Fitting a nanobody to the helical face of an antitoxin subunit

A protein surface that mixes oily and polar side chains poses a chemical problem. Covering the oily groups is favorable, but every polar group buried along with them loses its water and needs a new partner. The target here, the antitoxin subunit of a toxin-antitoxin system from Actinomycetes, offers such a surface, mostly on helices. Every structure and effect described below is computed, not measured.

The target sequence is: MSRDTPSRVRDALDAIEKCCNYSQLAKTDPRLTAMAEDAIERNLQVLGESLNHLPTEVTDQFPEVPWAQIRGFRNLLVHQYFIIDTSIIEDIVANHLPLLEDALRQVVQP

The binder is a nanobody, which starts as: QVQLQESGGGLVQPGGSLRLSCAASGFTDNILYIYWVRQAPEKGLEWVSTISLENNSIYYKDSVKGRFTVSRDNAKNTLYLQMNSLKPEDAAQYYCATRDFYDDNGELYRGQGTQVTVSS

Co-folded model of the target and the binder:
Amino acid sequence: MSRDTPSRVRDALDAIEKCCNYSQLAKTDPRLTAMAEDAIERNLQVLGESLNHLPTEVTDQFPEVPWAQIRGFRNLLVHQYFIIDTSIIEDIVANHLPLLEDALRQVVQP
Amino acid sequence: QVQLQESGGGLVQPGGSLRLSCAASGFTDNILYIYWVRQAPEKGLEWVSTISLENNSIYYKDSVKGRFTVSRDNAKNTLYLQMNSLKPEDAAQYYCATRDFYDDNGELYRGQGTQVTVSS
């Protein structure tokens, strides 16, 4: 595990926490929904960038995590004109980020 | 090869119901979502619903929530869109669609579509 890996994992965990917090904010305060959704998209970009360079020695330890799908978050965000992307982002935050968070916490706190 | 075929469209009166079918085959591991989309004459594609193939979560456009229901028959590799309380604004060519989630340049795969017409 390189020295950069713990820092990248901590950045990813911070981005996940922000996505989850902003997702809840978007659901509970309609005045802030658009701002919260923009913040989720930015933090998904940070997440994808943070994880883009994780070595296979790390990712192979957690085969239950859909690493290829998570790395695909960047590709999703590049195509901003897909009107269907909002439902995919909602699915990612609700159903994929918790599994990723659990795995990343094990990486930094074995 | 991904193949999608829609059926079940027709003419109904306002307030009526239709059930659309989407026969799907040729899916790779990169296909994670199926969408229902629709296109009225001289308009762009409009998103209607999404189903996640990994966890079966279903998402709807706000204007169809409570009226449309997606379901899936894995034994037949078929996705359904049950449309109730149909309105004139629901009239469109309906498609089931998907794409390779990991391909930056991936095209949207869809079938020929099935026509839904709502008139008195």

Its three binding loops, CDR1, CDR2 and CDR3, all reach the target. Each variant is made from and compared with the parent, meaning the best design so far.

If the binder takes on Y33L and E54Q, its engagement with the target will likely be severely impaired. In the parent, Tyr33 of CDR1 rests against the target's Ile88 and hydrogen bonds to Asp91, while Glu54 of CDR2 only grazes the target's Gln69 and His96. The variant has no reliable modelled position. Leucine cannot make the tyrosine's bond, a plausible cause, though the two mutations are not separated.

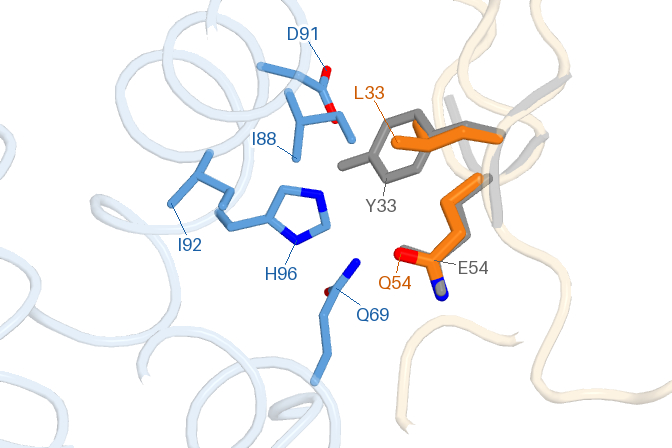
Y33L and E54Q laid onto the parent's pose near target Gln69, Ile88, Asp91 and His96, with old side chains gray, new ones orange and target residues blue. The close-ups each come from a single predicted structure, whose polar contacts are dashed; only those that persist from model to model count as bonds in the text.

Following Y33L and Y59H, the complex shows much poorer predicted binding. The binder's Tyr59, in CDR2, lies across target Ser87, Glu90 and Asp91, and hydrogen bonds to Asp91 and Asn95. No dependable arrangement emerges for the variant. Together the mutations take two hydroxyl partners from Asp91, which may make its charge costly to cover.

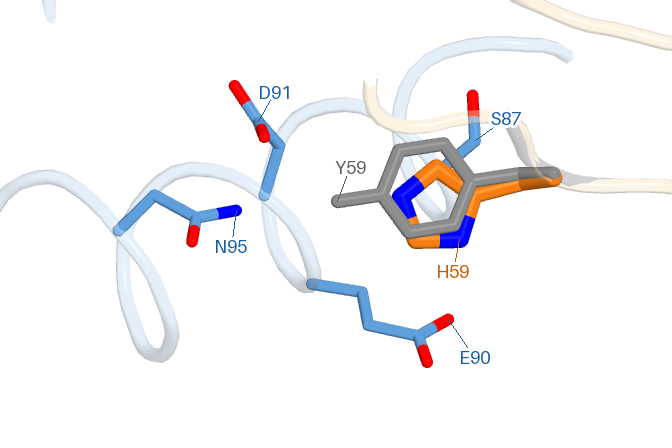
Y59H laid onto the parent's pose beside target Ser87, Glu90, Asp91 and Asn95.

The T50I and Y102W variant, set against the parent, is predicted to be a far weaker binder. Thr50 in CDR2 hydrogen bonds to target Ser87, and Tyr102 in CDR3 covers target Ala68, Gln69 and Gly72, bonding to the Gln69 backbone. Both replacements add bulk and remove a hydroxyl. The new contacts are uncertain, and either could be responsible.

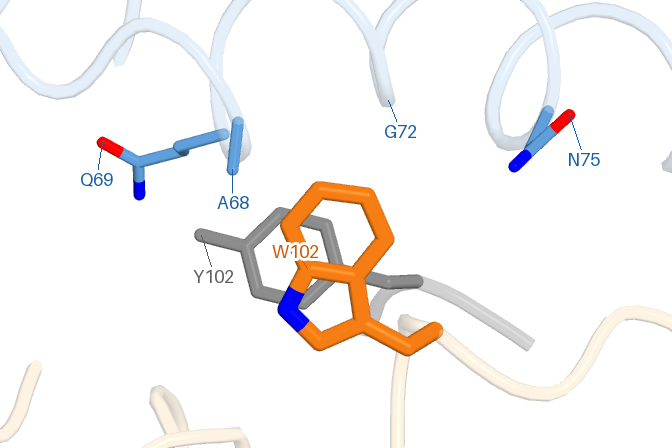
Y102W laid onto the parent's pose beside target Ala68, Gln69, Gly72 and Asn75.

If the binder takes on N55F and G106F, its engagement will likely be enhanced. In CDR2, Asn55 hydrogen bonds to target Asp91, whereas Phe55 settles against Asn95, His96 and Leu99. In CDR3, Gly106 has no lasting contact, whereas Phe106 reaches target Asn75, Leu76 and His79. Both rings cover more surface, and either may drive the gain. Elsewhere, binder Ser52 and Ser57 gain bonds to Asp91 and binder Tyr33 to His96, while some bonds to Asn75 and Asn95 disappear. This variant becomes the parent.

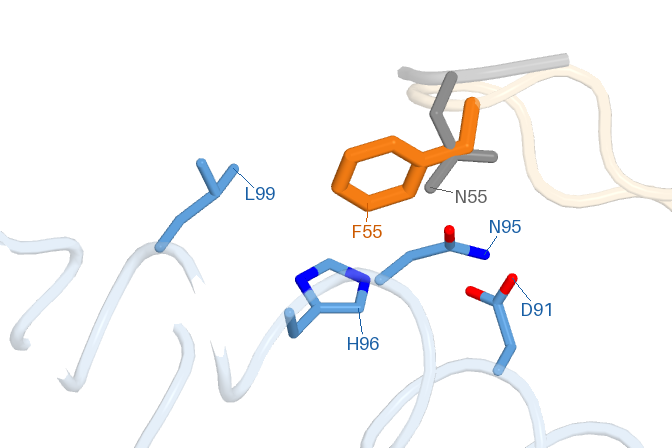
N55F with target Asp91, Asn95, His96 and Leu99.

Following F55H and S57W, predicted binding falls sharply. Histidine makes the binder's ring at position 55 smaller and more polar, and tryptophan replaces a compact CDR2 serine that bonds to target Asp91 and Asn95. Crowding among these polar groups is a reasonable guess, but the variant cannot be placed well enough to tell.

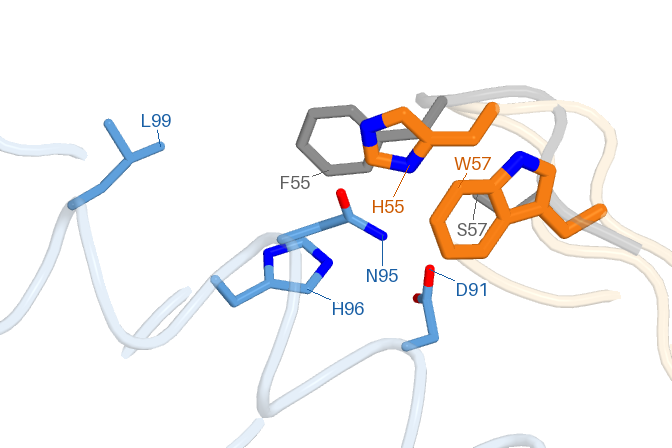
F55H and S57W with target Asp91, Asn95, His96 and Leu99.

The Y59L and F106P variant is expected to bind far more weakly than the parent. Leucine cannot keep the bond from binder Tyr59 to target Asp91. Proline removes the ring lying on target Leu76 and its neighbors, and also restricts the CDR3 backbone. No trustworthy structure results, and both changes may contribute.

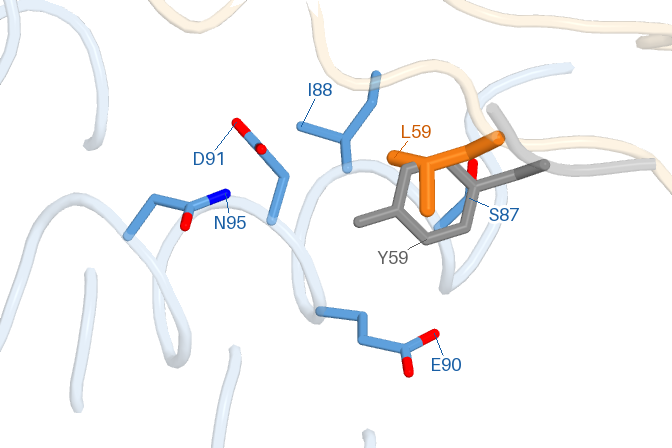
Y59L with target Ser87, Glu90, Asp91 and Asn95.

If the binder takes on T50L alone, its engagement will likely be greatly impaired. Leucine has no hydroxyl to continue Thr50's bond with target Ser87, and it needs more room. Its own contacts are unresolved, but this single mutation suggests that the position calls for a small polar side chain.

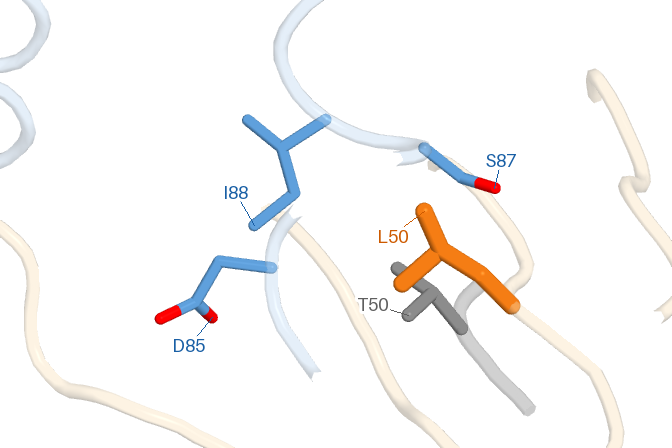
T50L with target Asp85, Ser87 and Ile88.

Following R99P, the complex shows much weaker computed binding. In this parent, Arg99 of CDR3 merely brushes target Phe82, so its contacts do not explain the loss, and the variant has no settled placement. Proline lacks a backbone NH and may distort the base of the loop.

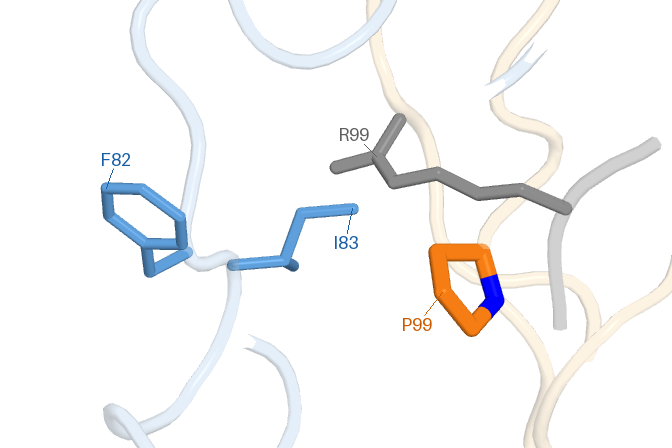
R99P with target Phe82 and Ile83.

The T50Q and D104Y variant, compared with the parent, is a far weaker binder in prediction. Asp104 of CDR3 makes only glancing contact with target Asn75 and His79, and neither new side chain can be located with confidence. Given the T50L result, suspicion falls on position 50: glutamine is polar, but probably too long to reproduce the bond to target Ser87.

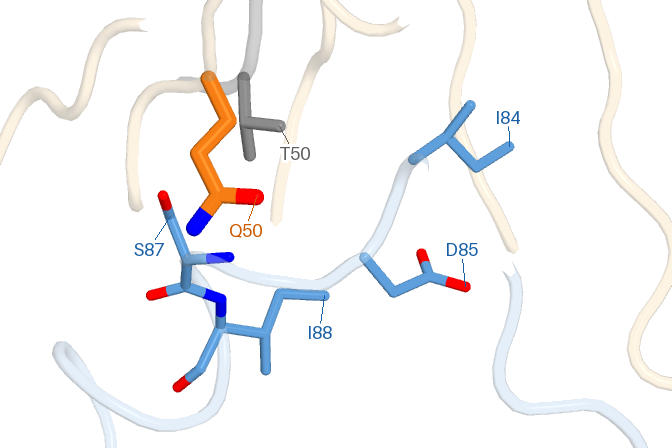
T50Q with target Ile84, Asp85, Ser87 and Ile88.

With F55S and R99L, the binder's engagement will likely be badly impaired. Serine is too small to span target Asn95, His96 and Leu99 as Phe55 does. Leucine removes a charge from the binder's position 99, which has little direct contact here. Lost packing could explain the drop, though the modelled complex is too uncertain to show it.

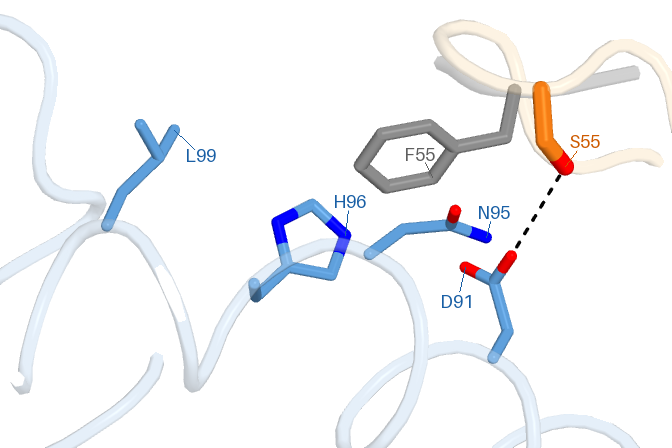
F55S with target Asp91, Asn95, His96 and Leu99.

Following Y33N and S52T, predicted binding is much poorer. The binder's Tyr33 now bonds to target Asp91 and His96 while leaning on Ile88, a reach that asparagine is unlikely to match. In CDR2, threonine keeps the hydroxyl that Ser52 offers Asp91 but adds a methyl group that might crowd it. The variant finds no convincing fit.

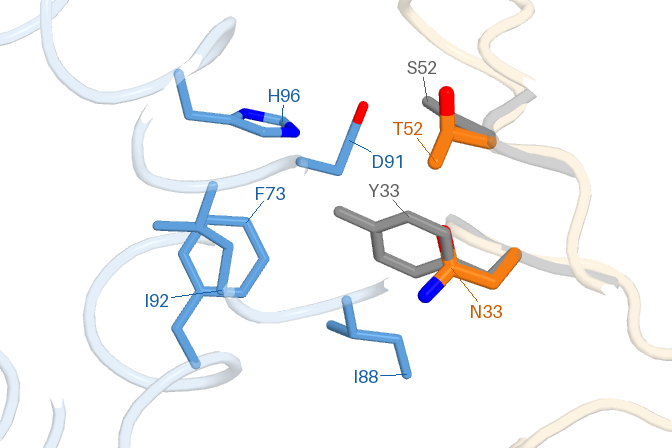
Y33N and S52T laid onto the parent's pose near target Ile88, Asp91 and His96.

The Y35D and F55Q variant is predicted to be a much weaker binder than the parent. Two binder rings go at once: Tyr35 of CDR1, which sits on target Ile88, and Phe55, beside target Leu99. The new contacts are unknown, but polar replacements presumably suit those oily neighbors poorly, and aspartate brings negative charge toward an already acidic stretch.

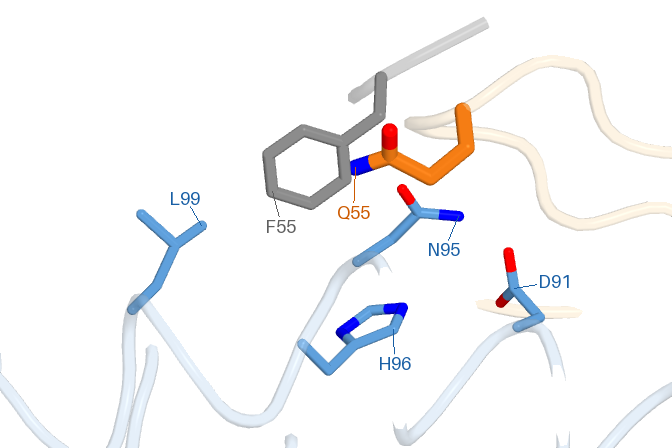
F55Q with target Asp91, Asn95, His96 and Leu99.

If the binder takes on F55H alone, its engagement will likely be impaired. His55 still lies against target Asn95 and His96, and even hydrogen bonds to His96, but it loses Leu99. The bonds from binder Ser52 and Ser57 to Asp91 vanish, as does the one from binder Tyr33 to His96. Phenylalanine thus seems both to supply nonpolar contact and to hold its neighbors in place. The milder loss here also suggests that S57W added harm earlier.

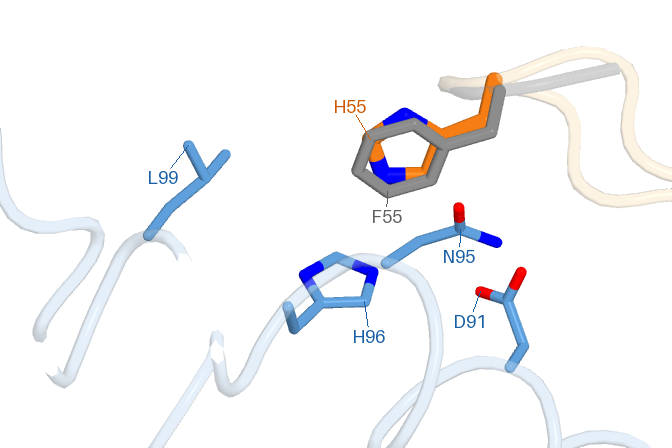
F55H with target Asp91, Asn95, His96 and Leu99.

Following N30M and Y102D, the complex shows improved predicted binding. Asn30 in CDR1 has no regular partner, whereas Met30 lies along target Arg71 and Gly72. Glycine leaves a helix surface open, which may suit a flexible, nonpolar methionine. Binder Asp102 gives up the tyrosine's contacts and only skims target Asn75. The whole binder shifts, bringing its Phe101 and the backbone of its Asp103 to target Tyr81, so the credit cannot be divided. Both mutations pass into the new parent.

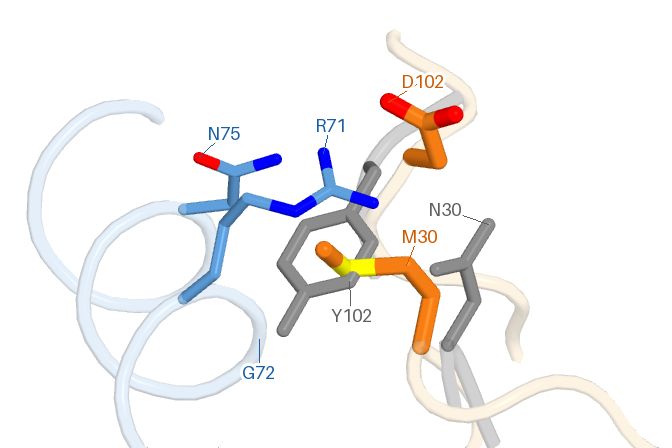
N30M and Y102D near target Arg71, Gly72 and Asn75, with the old binder laid onto the new pose.

The L32N and F55T variant, set against this parent, is expected to bind far more weakly. Leu32 of CDR1 covers target Gly72 and Phe73, while Asn32 makes just a faint contact with Gln69. Binder Thr55 keeps target Asn95 but loses His96 and Leu99. Despite some new packing elsewhere, the two serine bonds to Asp91 disappear again, consistent with Phe55 supporting them.

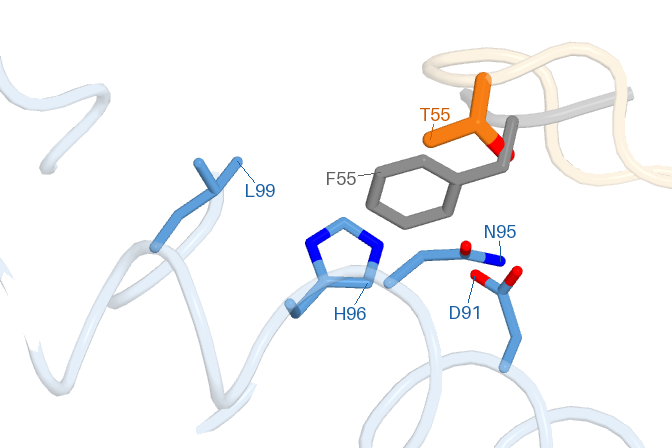
F55T with target Asp91, Asn95, His96 and Leu99.

If the binder takes on F55Y and D102Y, its engagement will likely be strongly impaired. Tyr55 touches target Asn95 and His96 but not Leu99, perhaps because its hydroxyl is unwelcome there. The restored Tyr102 returns to target Ala68 and Gly72, while binder Met30 leaves Arg71 and binder Asp103 and Phe106 lose contacts with Tyr81. Either mutation may be unsettling the shifted fit.

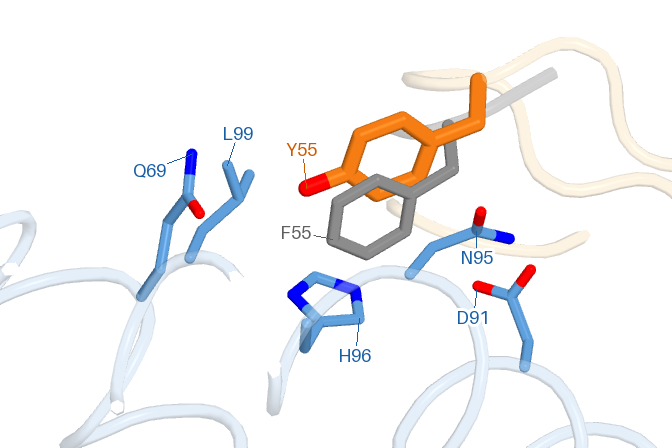
F55Y with target Gln69, Asn95, His96 and Leu99.

Following F101V, the complex shows improved computed binding. Phe101 in CDR3 contacts target Leu76 and Tyr81. Valine keeps both, adds Gly72 and Asn75, and forms a backbone hydrogen bond to His79. Binder Leu32 and Tyr33 now reach Leu76 too, and binder Arg99 meets Tyr81. The smaller side chain apparently lets the loops sit closer. This mutation is carried forward.

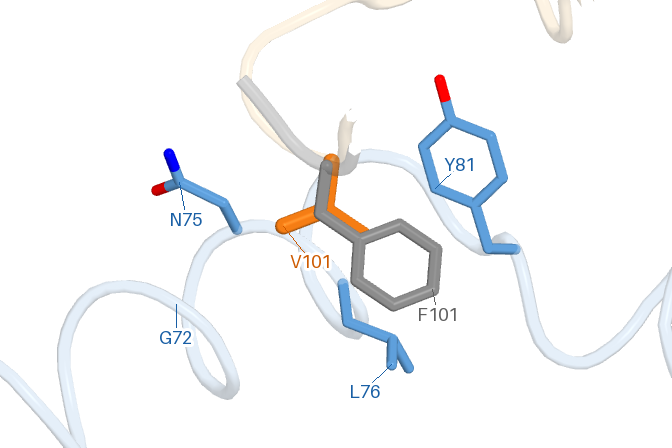
F101V with target Gly72, Asn75, Leu76 and Tyr81.

The V101Y and D103Q variant is predicted to be a weaker binder than its parent. Tyr101 holds target Leu76 and Tyr81 and bonds through its backbone to Asn75, but loses Gly72 and His79. Nearby in CDR3, Gln103 keeps the aspartate's backbone bond to Tyr81 but not the one to His79. Although binder Asp102 gains a salt bridge to target Arg71, binder Leu32 and Tyr33 leave Leu76, as might be expected if a large ring props the surfaces apart.

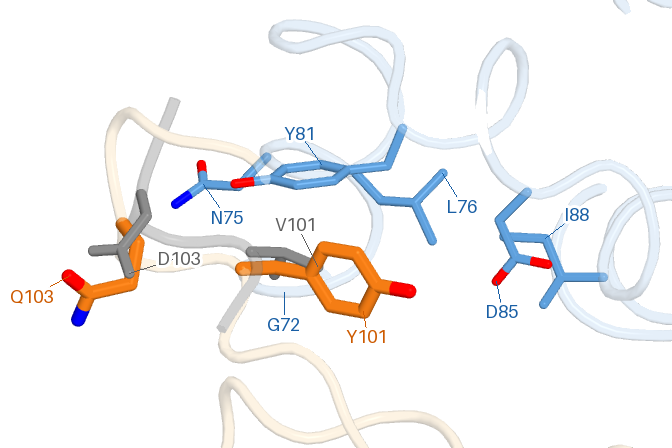
V101Y and D103Q with target Gly72, Asn75, Leu76 and Tyr81.

The best design overall carries N30M, N55F, F101V, Y102D and G106F. Its interface is modelled with confidence, and it is predicted to bind far better than the starting nanobody.

Its sequence is: QVQLQESGGGLVQPGGSLRLSCAASGFTDMILYIYWVRQAPEKGLEWVSTISLEFNSIYYKDSVKGRFTVSRDNAKNTLYLQMNSLKPEDAAQYYCATRDVDDDNFELYRGQGTQVTVSS

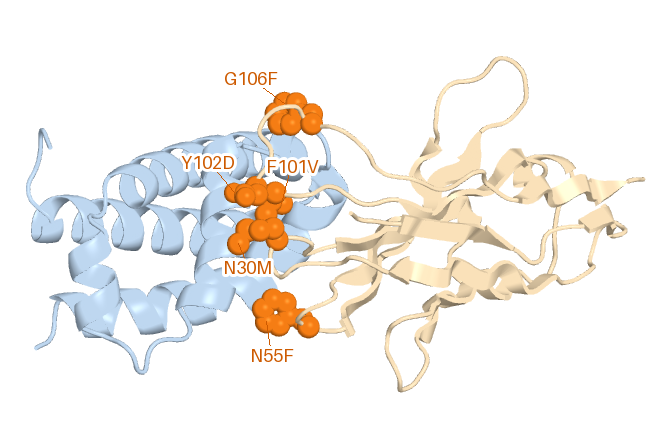
The whole final complex, with the target pale blue, the binder pale orange and side chains that differ from the start as orange spheres.

The predictions favor a binder that surrounds the target's Asp91 with hydroxyls, here from Tyr33, Ser52, Ser57 and Tyr59, and meets the target's Ser87 with a small polar residue, Thr50. Around these bonds they favor closely fitted packing: binder Phe55 on target Asn95, His96 and Leu99, and a compact binder Val101 against target Leu76 and Tyr81. Single mutations support the choices at positions 50, 55 and 101. With less direct evidence, the binder's Met30 and Leu32 suit the surface around target Gly72, its Tyr35 suits Ile88, and its Phe106 ends up on Tyr81 and Ile84. The binder's Arg99 pairs with target Asp85, and the CDR3 backbone bonds to His79 and Tyr81.

On the binder, the predictions argue against longer side chains at 50, polar replacements for phenylalanine at 55, proline at 99, a large ring at 101, and combinations that strip Asp91 of its tyrosine partners. This target appears to want each side chain sized to its place, with its own covered polar groups kept hydrogen bonded.